# Nanobody design against an XRE-family transcriptional regulator

The target is a transcriptional regulator with an XRE-family HTH domain, from Sphingobacteriaceae.

Target sequence, possibly one domain of the protein: MKDPLDLTSEIVAVNIRKIREFRNYTQDYLAAKLSISQNAYSKIELGYSKLTVERLFQIAVILEVKVIQLICMDHSQKVDLHQQIE

Starting nanobody, numbered sequentially rather than by an antibody scheme: QVQLQESGGGLVQAGGSLRLSCAKSGRTVRIYAMGWFRQAPGKEREFVAAILLNIDLTNYADSVKGRFTILRDKGMNTAYLQMNSLEPEDTAVYYCAASDSLSFSKGRYNFWGQGTQVTVSS

The two are predicted to dock like this:
């Protein structure tokens, strides 16, 4: 069973992938900007490698987003529940 | 069935402005992103702008950065495209699109409007 702290890191990793895809950037592009291999970058998005705070800020700059957007991507829209009125 | 309806197109002089609207109706489905594409005669449809609705993150084609702004209504599934400093090259049919998925790996927008004509005269 994964540590609850690991689940938080995995959520950020998934959000990084979603925003990269929204930007239409490839994993190779991100890896090149970070000066790491594509395989190393892929492990970041899969949650298999440790994501330092420094690395997170670098990724946020490349993706042209704020770090808070990577952490809190789905909060407000999902709690509004489109079926609440019914 | 999600339905998208564009409005606000028309004829405008170069340097002018238009605001397009896209209203979502029909089946209640959570939409994560809305966007605008355009197709000029004899050209392939091209991306213009998109917004992730929950965090208001925007993405723009290089050709429209600084001139176009994508917006949305809070609490409603309506997107807008504010088009400023219009050029004759912006003449196209503009399509609204929406996605019910946060996975964009194949560039998929699931729902499409029928399009609205924008014509920019020189």

All structures and binding changes here are computed predictions, not measurements.

## The CDR3 edge and the CDR2 face

The first candidate carries Lys106Pro in CDR3 and is predicted to associate with the target about as readily as the starting design, which remains the baseline. Neither lysine nor proline keeps a steady contact with the target, so there is apparently little to gain or lose in this pose.

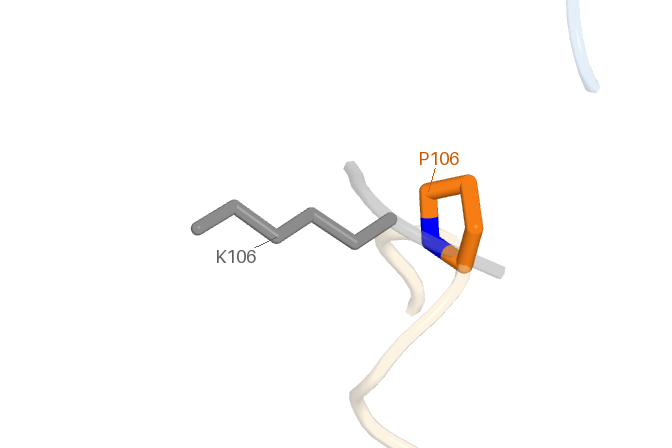
Lys106Pro, with the old side chain gray and the new one orange; target residues, blue in close-ups, are too distant to appear. The close-ups each come from a single predicted structure, whose polar contacts are dashed; the text goes by what most predictions agree on, which may be fewer bonds.

With Leu52Phe in CDR2, the nanobody seems to bind less strongly than the baseline in the prediction. Leu52 rests against target Phe22, whereas the variant has no reliable placement on the target. A rigid aromatic ring may be too bulky for this space, and leucine stays.

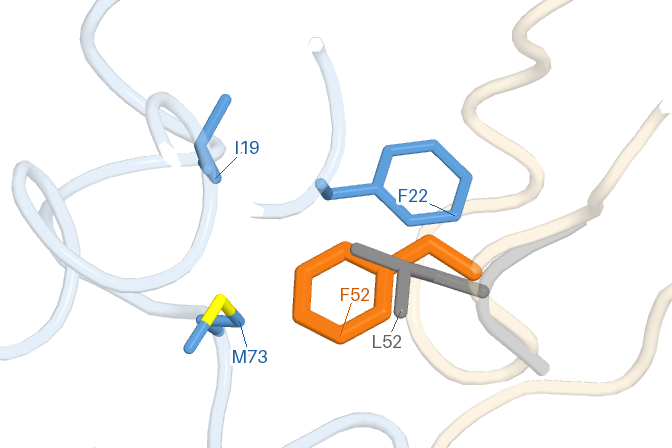
Leu52Phe beside target Ile19, Phe22 and Met73.

The Asn54Ser candidate, also in CDR2, brings no predicted gain or loss and is set aside. Asn54 hydrogen-bonds to the backbone of target Met73, while the shorter serine only grazes target Met73 and Asp74. The pose shifts: binder Leu57 leaves target Ile19 and binder Leu102 leaves target Met73, but binder Arg30 gains a salt bridge to target Asp74. These changes may roughly cancel.

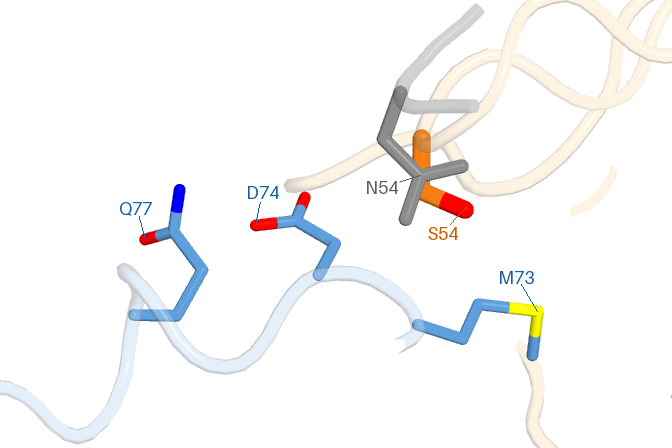
Asn54Ser near target Met73, Asp74 and Gln77.

Together, Tyr32Arg in CDR1 and Leu52Pro make the binder less sticky in the model, so neither is kept. Tyr32 has no lasting target contact, Leu52 touches target Phe22, and the variant's pose is uncertain. Proline could remove that packing or distort CDR2, though its effect cannot be separated from the arginine's.

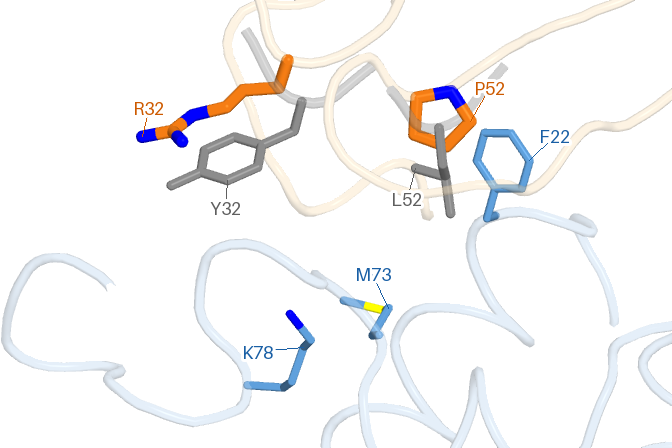
Leu52Pro and Tyr32Arg with target Phe22, Met73 and Lys78.

## The loops around target Phe22 and Met73

The next candidate combines Leu52Ile, Asn54Ser, Leu102His and Ser103Asp. It is predicted to associate more readily and becomes the baseline. Ile52 reaches target Met73 as well as Phe22, suggesting that a differently branched aliphatic side chain suits this hydrophobic patch. Ser54 again gives up the hydrogen bond to target Met73.

In CDR3, His102 trades leucine's packing against target Lys18 and Met73 for glancing contact with target Lys18, Asp74 and Gln77. Ser103 only brushes target Arg17 and Glu21, and its replacement puts a negative charge near that glutamate, normally a liability. Binder Asn59 also stops packing against target Arg23, as does binder Phe104 against target Glu21. The contacts explain the gain poorly, and no single substitution can claim it.

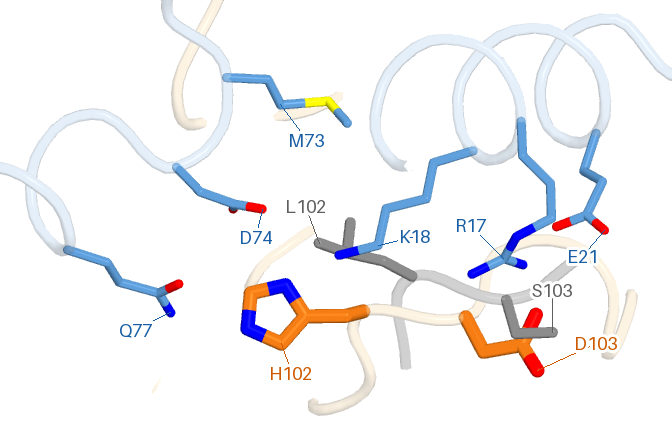
Leu102His and Ser103Asp among target Arg17, Lys18, Glu21, Met73, Asp74 and Gln77.

Adding Ala33Ile in CDR1 and Asn59His in CDR2 appears to strengthen predicted binding, and both enter the baseline. Ala33 makes no steady contact, but the larger isoleucine reaches target Phe22. His59 loses asparagine's hydrogen bond to the backbone of target Phe22, while still touching that residue and hydrogen-bonding to target Arg23, against which it now also packs. Elsewhere, binder Ser54 gains a bond to the backbone of target Met73 as binder Ile52 loses touch with it. Fuller burial of target Phe22 is a plausible benefit, though this pair alone cannot establish it.

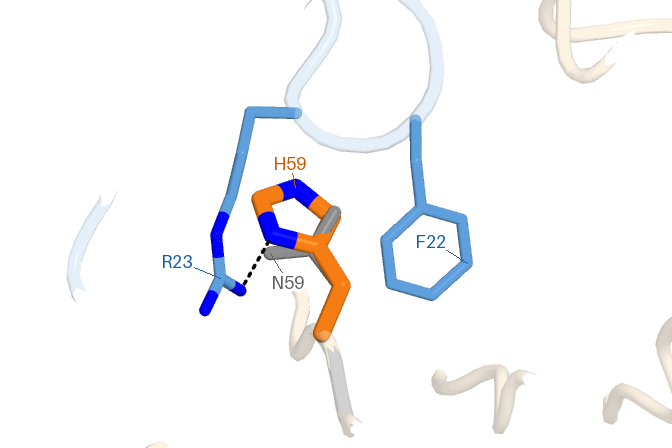
Asn59His beside target Phe22 and Arg23, with the old binder overlaid on the new pose.

The candidate with Ile31Gln, Asp56Thr, Phe104Val and Lys106Leu comes out about even in predicted binding, leaving the baseline unchanged. Position 31 makes no steady contact either way, and Thr56 adds only a faint touch on target Gln69. Phe104 lies against target Lys18, Phe22 and Met73, whereas valine just reaches the lysine. Leu106 loses the contact that Lys106 now makes with target Asn24. Binder Ile52 regains target Met73, but it is unclear why so much lost packing costs so little.

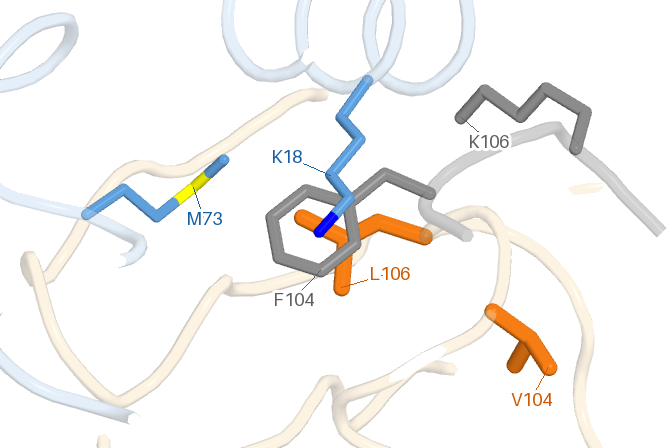
Phe104Val and Lys106Leu with target Lys18 and Met73, the old binder overlaid on the new pose.

## CDR2 along target Arg23, Val65 and Gln69

Ile31Leu and Ile55His together leave the binder far less sticky in the prediction and are discarded. Ile31 has no steady partner, but Ile55 packs against target Gln69 and Met73 and hydrogen-bonds to the glutamine through its own backbone. The variant yields no dependable pose. A polar ring in place of this aliphatic contact is the likelier cause, although it is not tested alone.

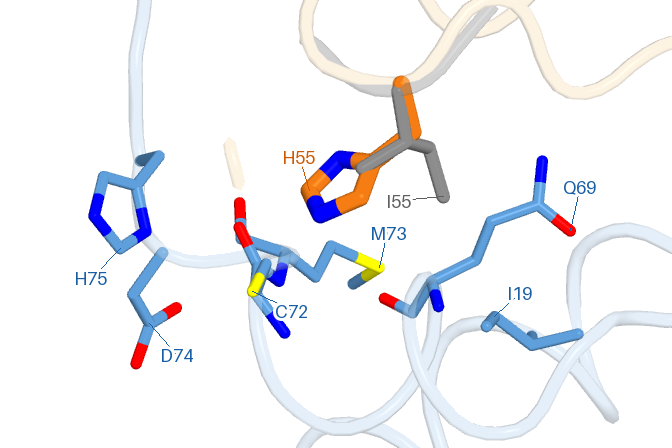
Ile55His near target Ile19, Gln69 and Cys72 through His75, with the variant overlaid on the earlier pose.

A candidate carrying Tyr32Arg, Ser54Tyr, Leu57His and Ser105Phe is expected to associate far less readily, so the baseline stands. In the baseline, Tyr32 and Ser105 skim target Gln77 and Glu21 respectively, and Ser54 bonds to the backbone of target Met73. Leu57 nestles among target Ile19, Phe22, Arg23 and Val65. Histidine may suit that largely hydrophobic pocket poorly, but with several substitutions and no trustworthy pose, the cause remains open.

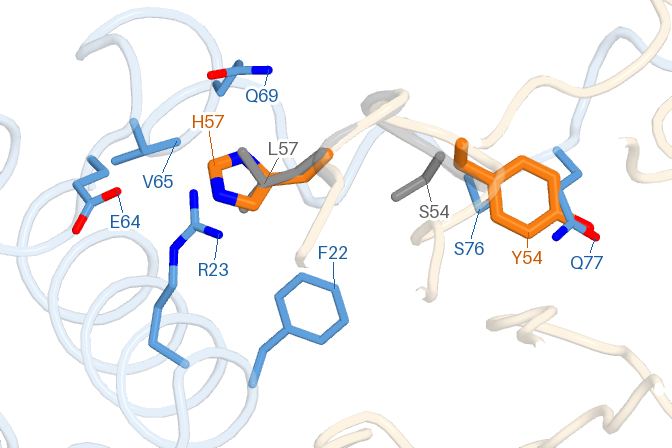
Leu57His and Ser54Tyr near target Phe22, Arg23, Val65, Gln69 and Gln77, with the variant overlaid on the earlier pose.

Pairing Leu57Phe with Phe104Tyr seems to weaken modelled binding greatly, and neither is retained. The variant cannot be placed with confidence. Both original side chains touch target Phe22, and both grow: phenylalanine may crowd the pocket that holds Leu57, while tyrosine adds a hydroxyl to a ring lying against target Lys18 and Met73.

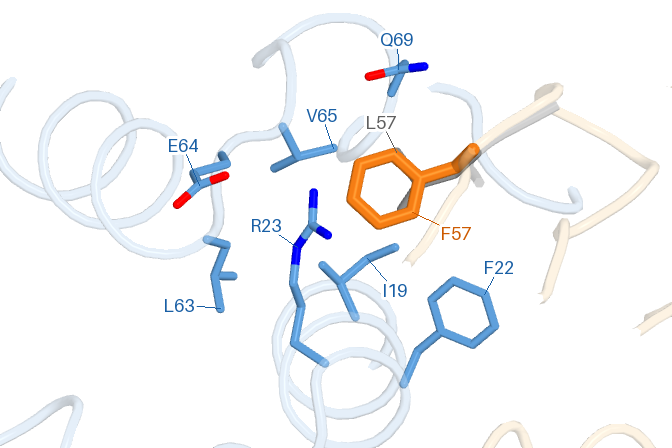
Leu57Phe among target Ile19, Phe22, Arg23, Leu63, Glu64, Val65 and Gln69.

The His59Asn reversion is a keeper, predicted to bind better, and sets a new baseline. Asparagine gives up histidine's contacts with target Arg23 but restores the hydrogen bond to the backbone of target Phe22. The pose shifts, bringing binder Ile52 back to target Met73 and letting the backbone of binder Phe104 bond to target Glu21. The small amide probably fits this backbone site better than a ring does. Since Ala33Ile is now all that remains of the earlier pair, the comparison also credits isoleucine with that gain.

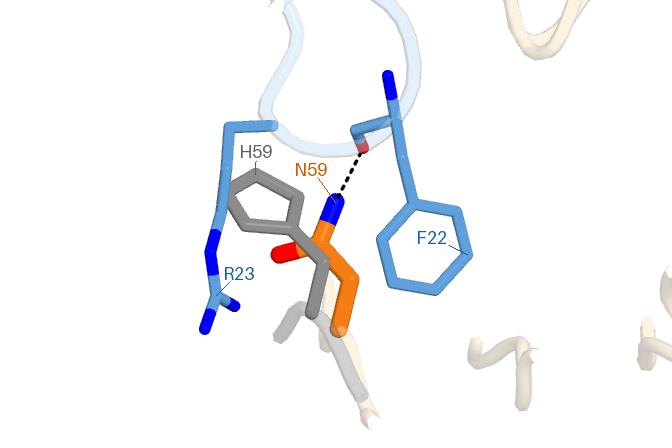
His59Asn beside target Phe22 and Arg23.

## The rim at target Glu21 and Asn24

Ala50Ser in CDR2 and Lys106Pro render the binder stickier in the model, and both are carried forward. Serine touches target Phe22 as alanine does, and proline keeps lysine's contact with target Asn24. The new hydrogen bonds lie elsewhere, from binder Asn59 to target Arg23 and from the backbone of binder His102 to target Lys18. Proline may steady CDR3, but it is neutral by itself in the starting design, so the gain could reflect serine, the changed surroundings or both.

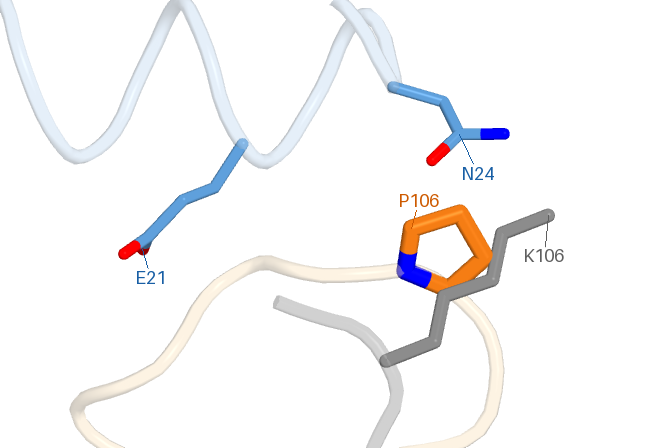
Lys106Pro beside target Glu21 and Asn24.

The Ser105Pro candidate is predicted to associate far less readily than the baseline and is rejected. Serine only brushes target Glu21 and proline makes no steady contact, so the damage appears indirect. Binder Phe104 loses its backbone bond to target Glu21, and binder Ile33 leaves target Phe22. Binder Pro106 gains contact with that glutamate and binder Asp103 moves its like charge away, but these changes do not compensate. Proline's restricted backbone probably bends the loop unfavorably here.

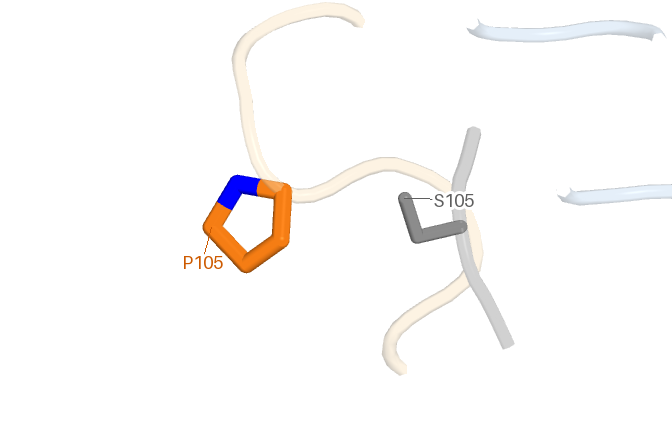
Ser105Pro with the old binder overlaid on the new pose and no target residue near enough to draw.

Pro106Phe seems to bind less strongly in the prediction, so proline stays. Phenylalanine still meets target Asn24, but binder His102 loses its backbone bond to target Lys18 and binder Phe104 comes off target Phe22. This suggests that position 106 matters through the shape of CDR3 more than through its own contact.

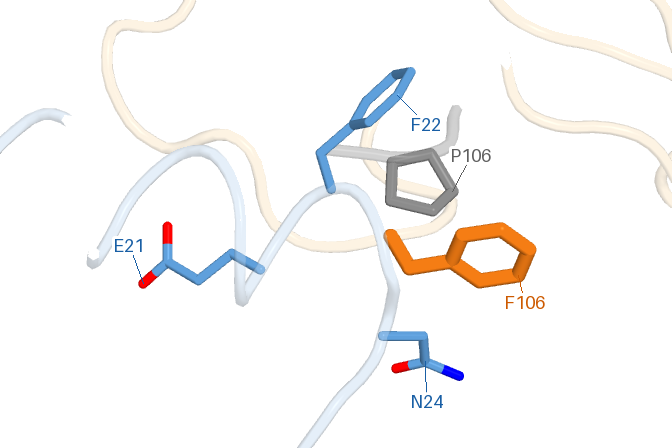
Pro106Phe near target Glu21, Phe22 and Asn24.

## The target helix from Lys18 to Arg23

The Asn59Tyr candidate is one to drop, with far worse predicted binding. Tyrosine still lies against target Phe22 but forms neither of asparagine's hydrogen bonds, to that residue's backbone and to target Arg23. Binder His102 also loses its backbone bond to target Lys18, and a new contact between binder Arg30 and target Asp80 does not make up the difference. As with histidine, a ring appears to be a poor substitute for the amide.

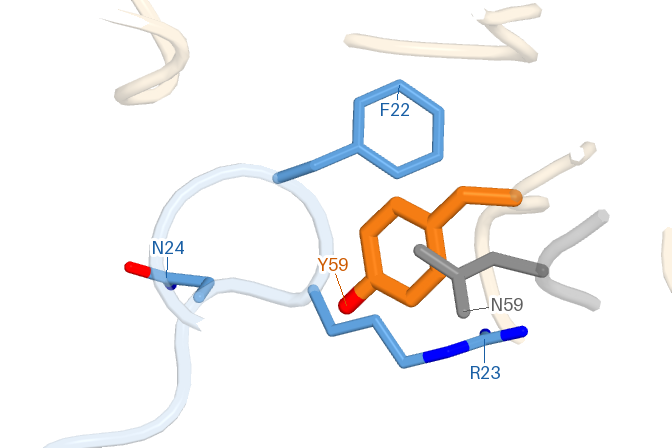
Asn59Tyr beside target Phe22, Arg23 and Asn24.

Ile33Gly with Leu57Phe makes the binder far less sticky by computation, and the baseline holds. No convincing pose emerges. Glycine removes a side chain that covers target Phe22, while phenylalanine again adds bulk where leucine fits between target Ile19, Phe22, Arg23 and Val65. Either could be responsible.

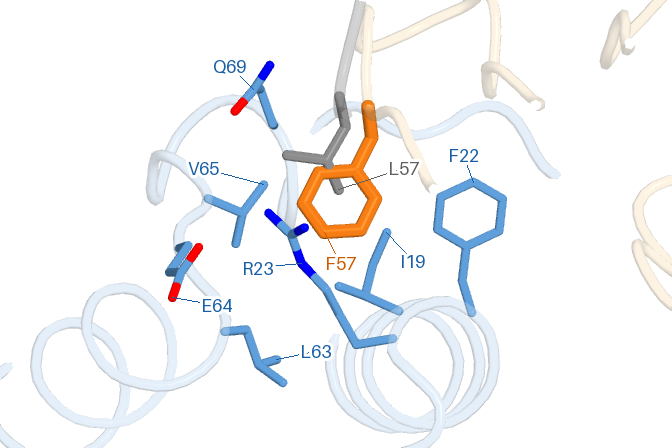
Leu57Phe with target Ile19, Phe22, Arg23, Leu63, Glu64, Val65 and Gln69.

The His102Gln candidate is predicted to associate about as readily as the baseline, which keeps histidine. Both side chains hydrogen-bond to target Lys18. Glutamine loses the backbone bond to that lysine but packs against it instead, apparently an even exchange.

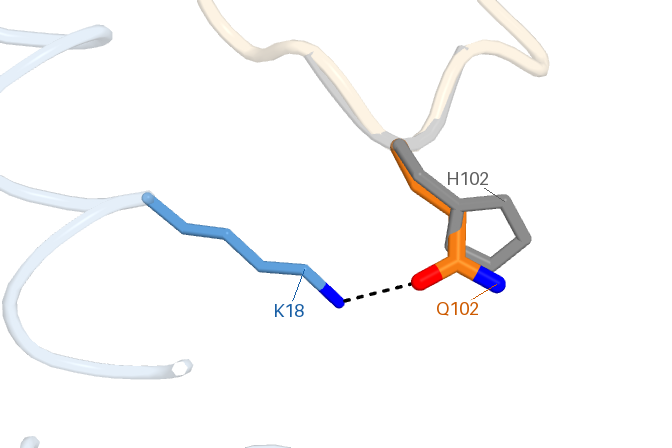
His102Gln beside target Lys18, with the old binder overlaid on the new pose.

## The whole interface

The best design carries Ala33Ile, Ala50Ser, Leu52Ile, Asn54Ser, Leu102His, Ser103Asp and Lys106Pro. It has a confidently modelled interface and is predicted to bind far better than the starting nanobody.

Its sequence is: QVQLQESGGGLVQAGGSLRLSCAKSGRTVRIYIMGWFRQAPGKEREFVASIILSIDLTNYADSVKGRFTILRDKGMNTAYLQMNSLEPEDTAVYYCAASDSHDFSPGRYNFWGQGTQVTVSS

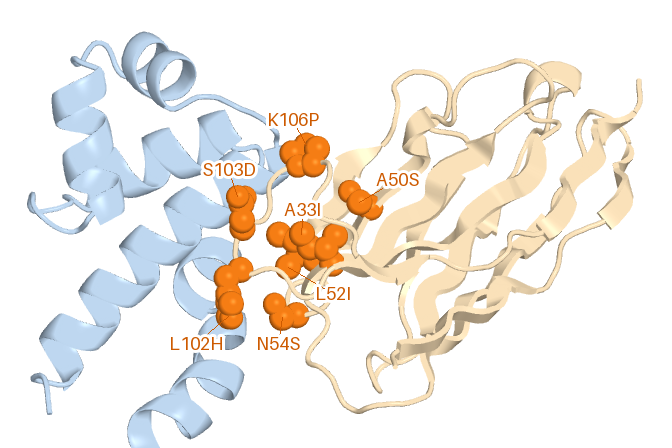
The final complex, with the target pale blue, the binder pale orange and the side chains that differ from the start as orange spheres.

The predictions favor a binder that surrounds target Phe22 and Met73 with medium-sized aliphatic side chains. Binder Ile33 and Ile52 cover the phenylalanine, Ile52 and Ile55 meet the methionine, and Leu57 fills the pocket by target Ile19 and Val65. Binder Phe104 spans the same patch, although valine is tolerated there in one combination.

Around this core, the favored contacts are polar. Binder Asn59 bonds to the backbone of target Phe22 and to target Arg23, and it outperforms both histidine and tyrosine. The backbones of binder Ile55, Thr58 and Phe104 bond to target Gln69, Arg23 and Glu21 respectively, so loop shape appears worth preserving. Histidine or glutamine at binder position 102 serves target Lys18, and binder Arg30 pairs with target Asp74. Binder Asp103 remains near a like charge, with no evidence that it helps on its own.

The predictions disfavor phenylalanine at binder positions 52 and 106, rings at 59 and proline at 105. Rings at 55 and 57 also warrant caution: every candidate carrying one is predicted to bind far worse, though each has other substitutions too.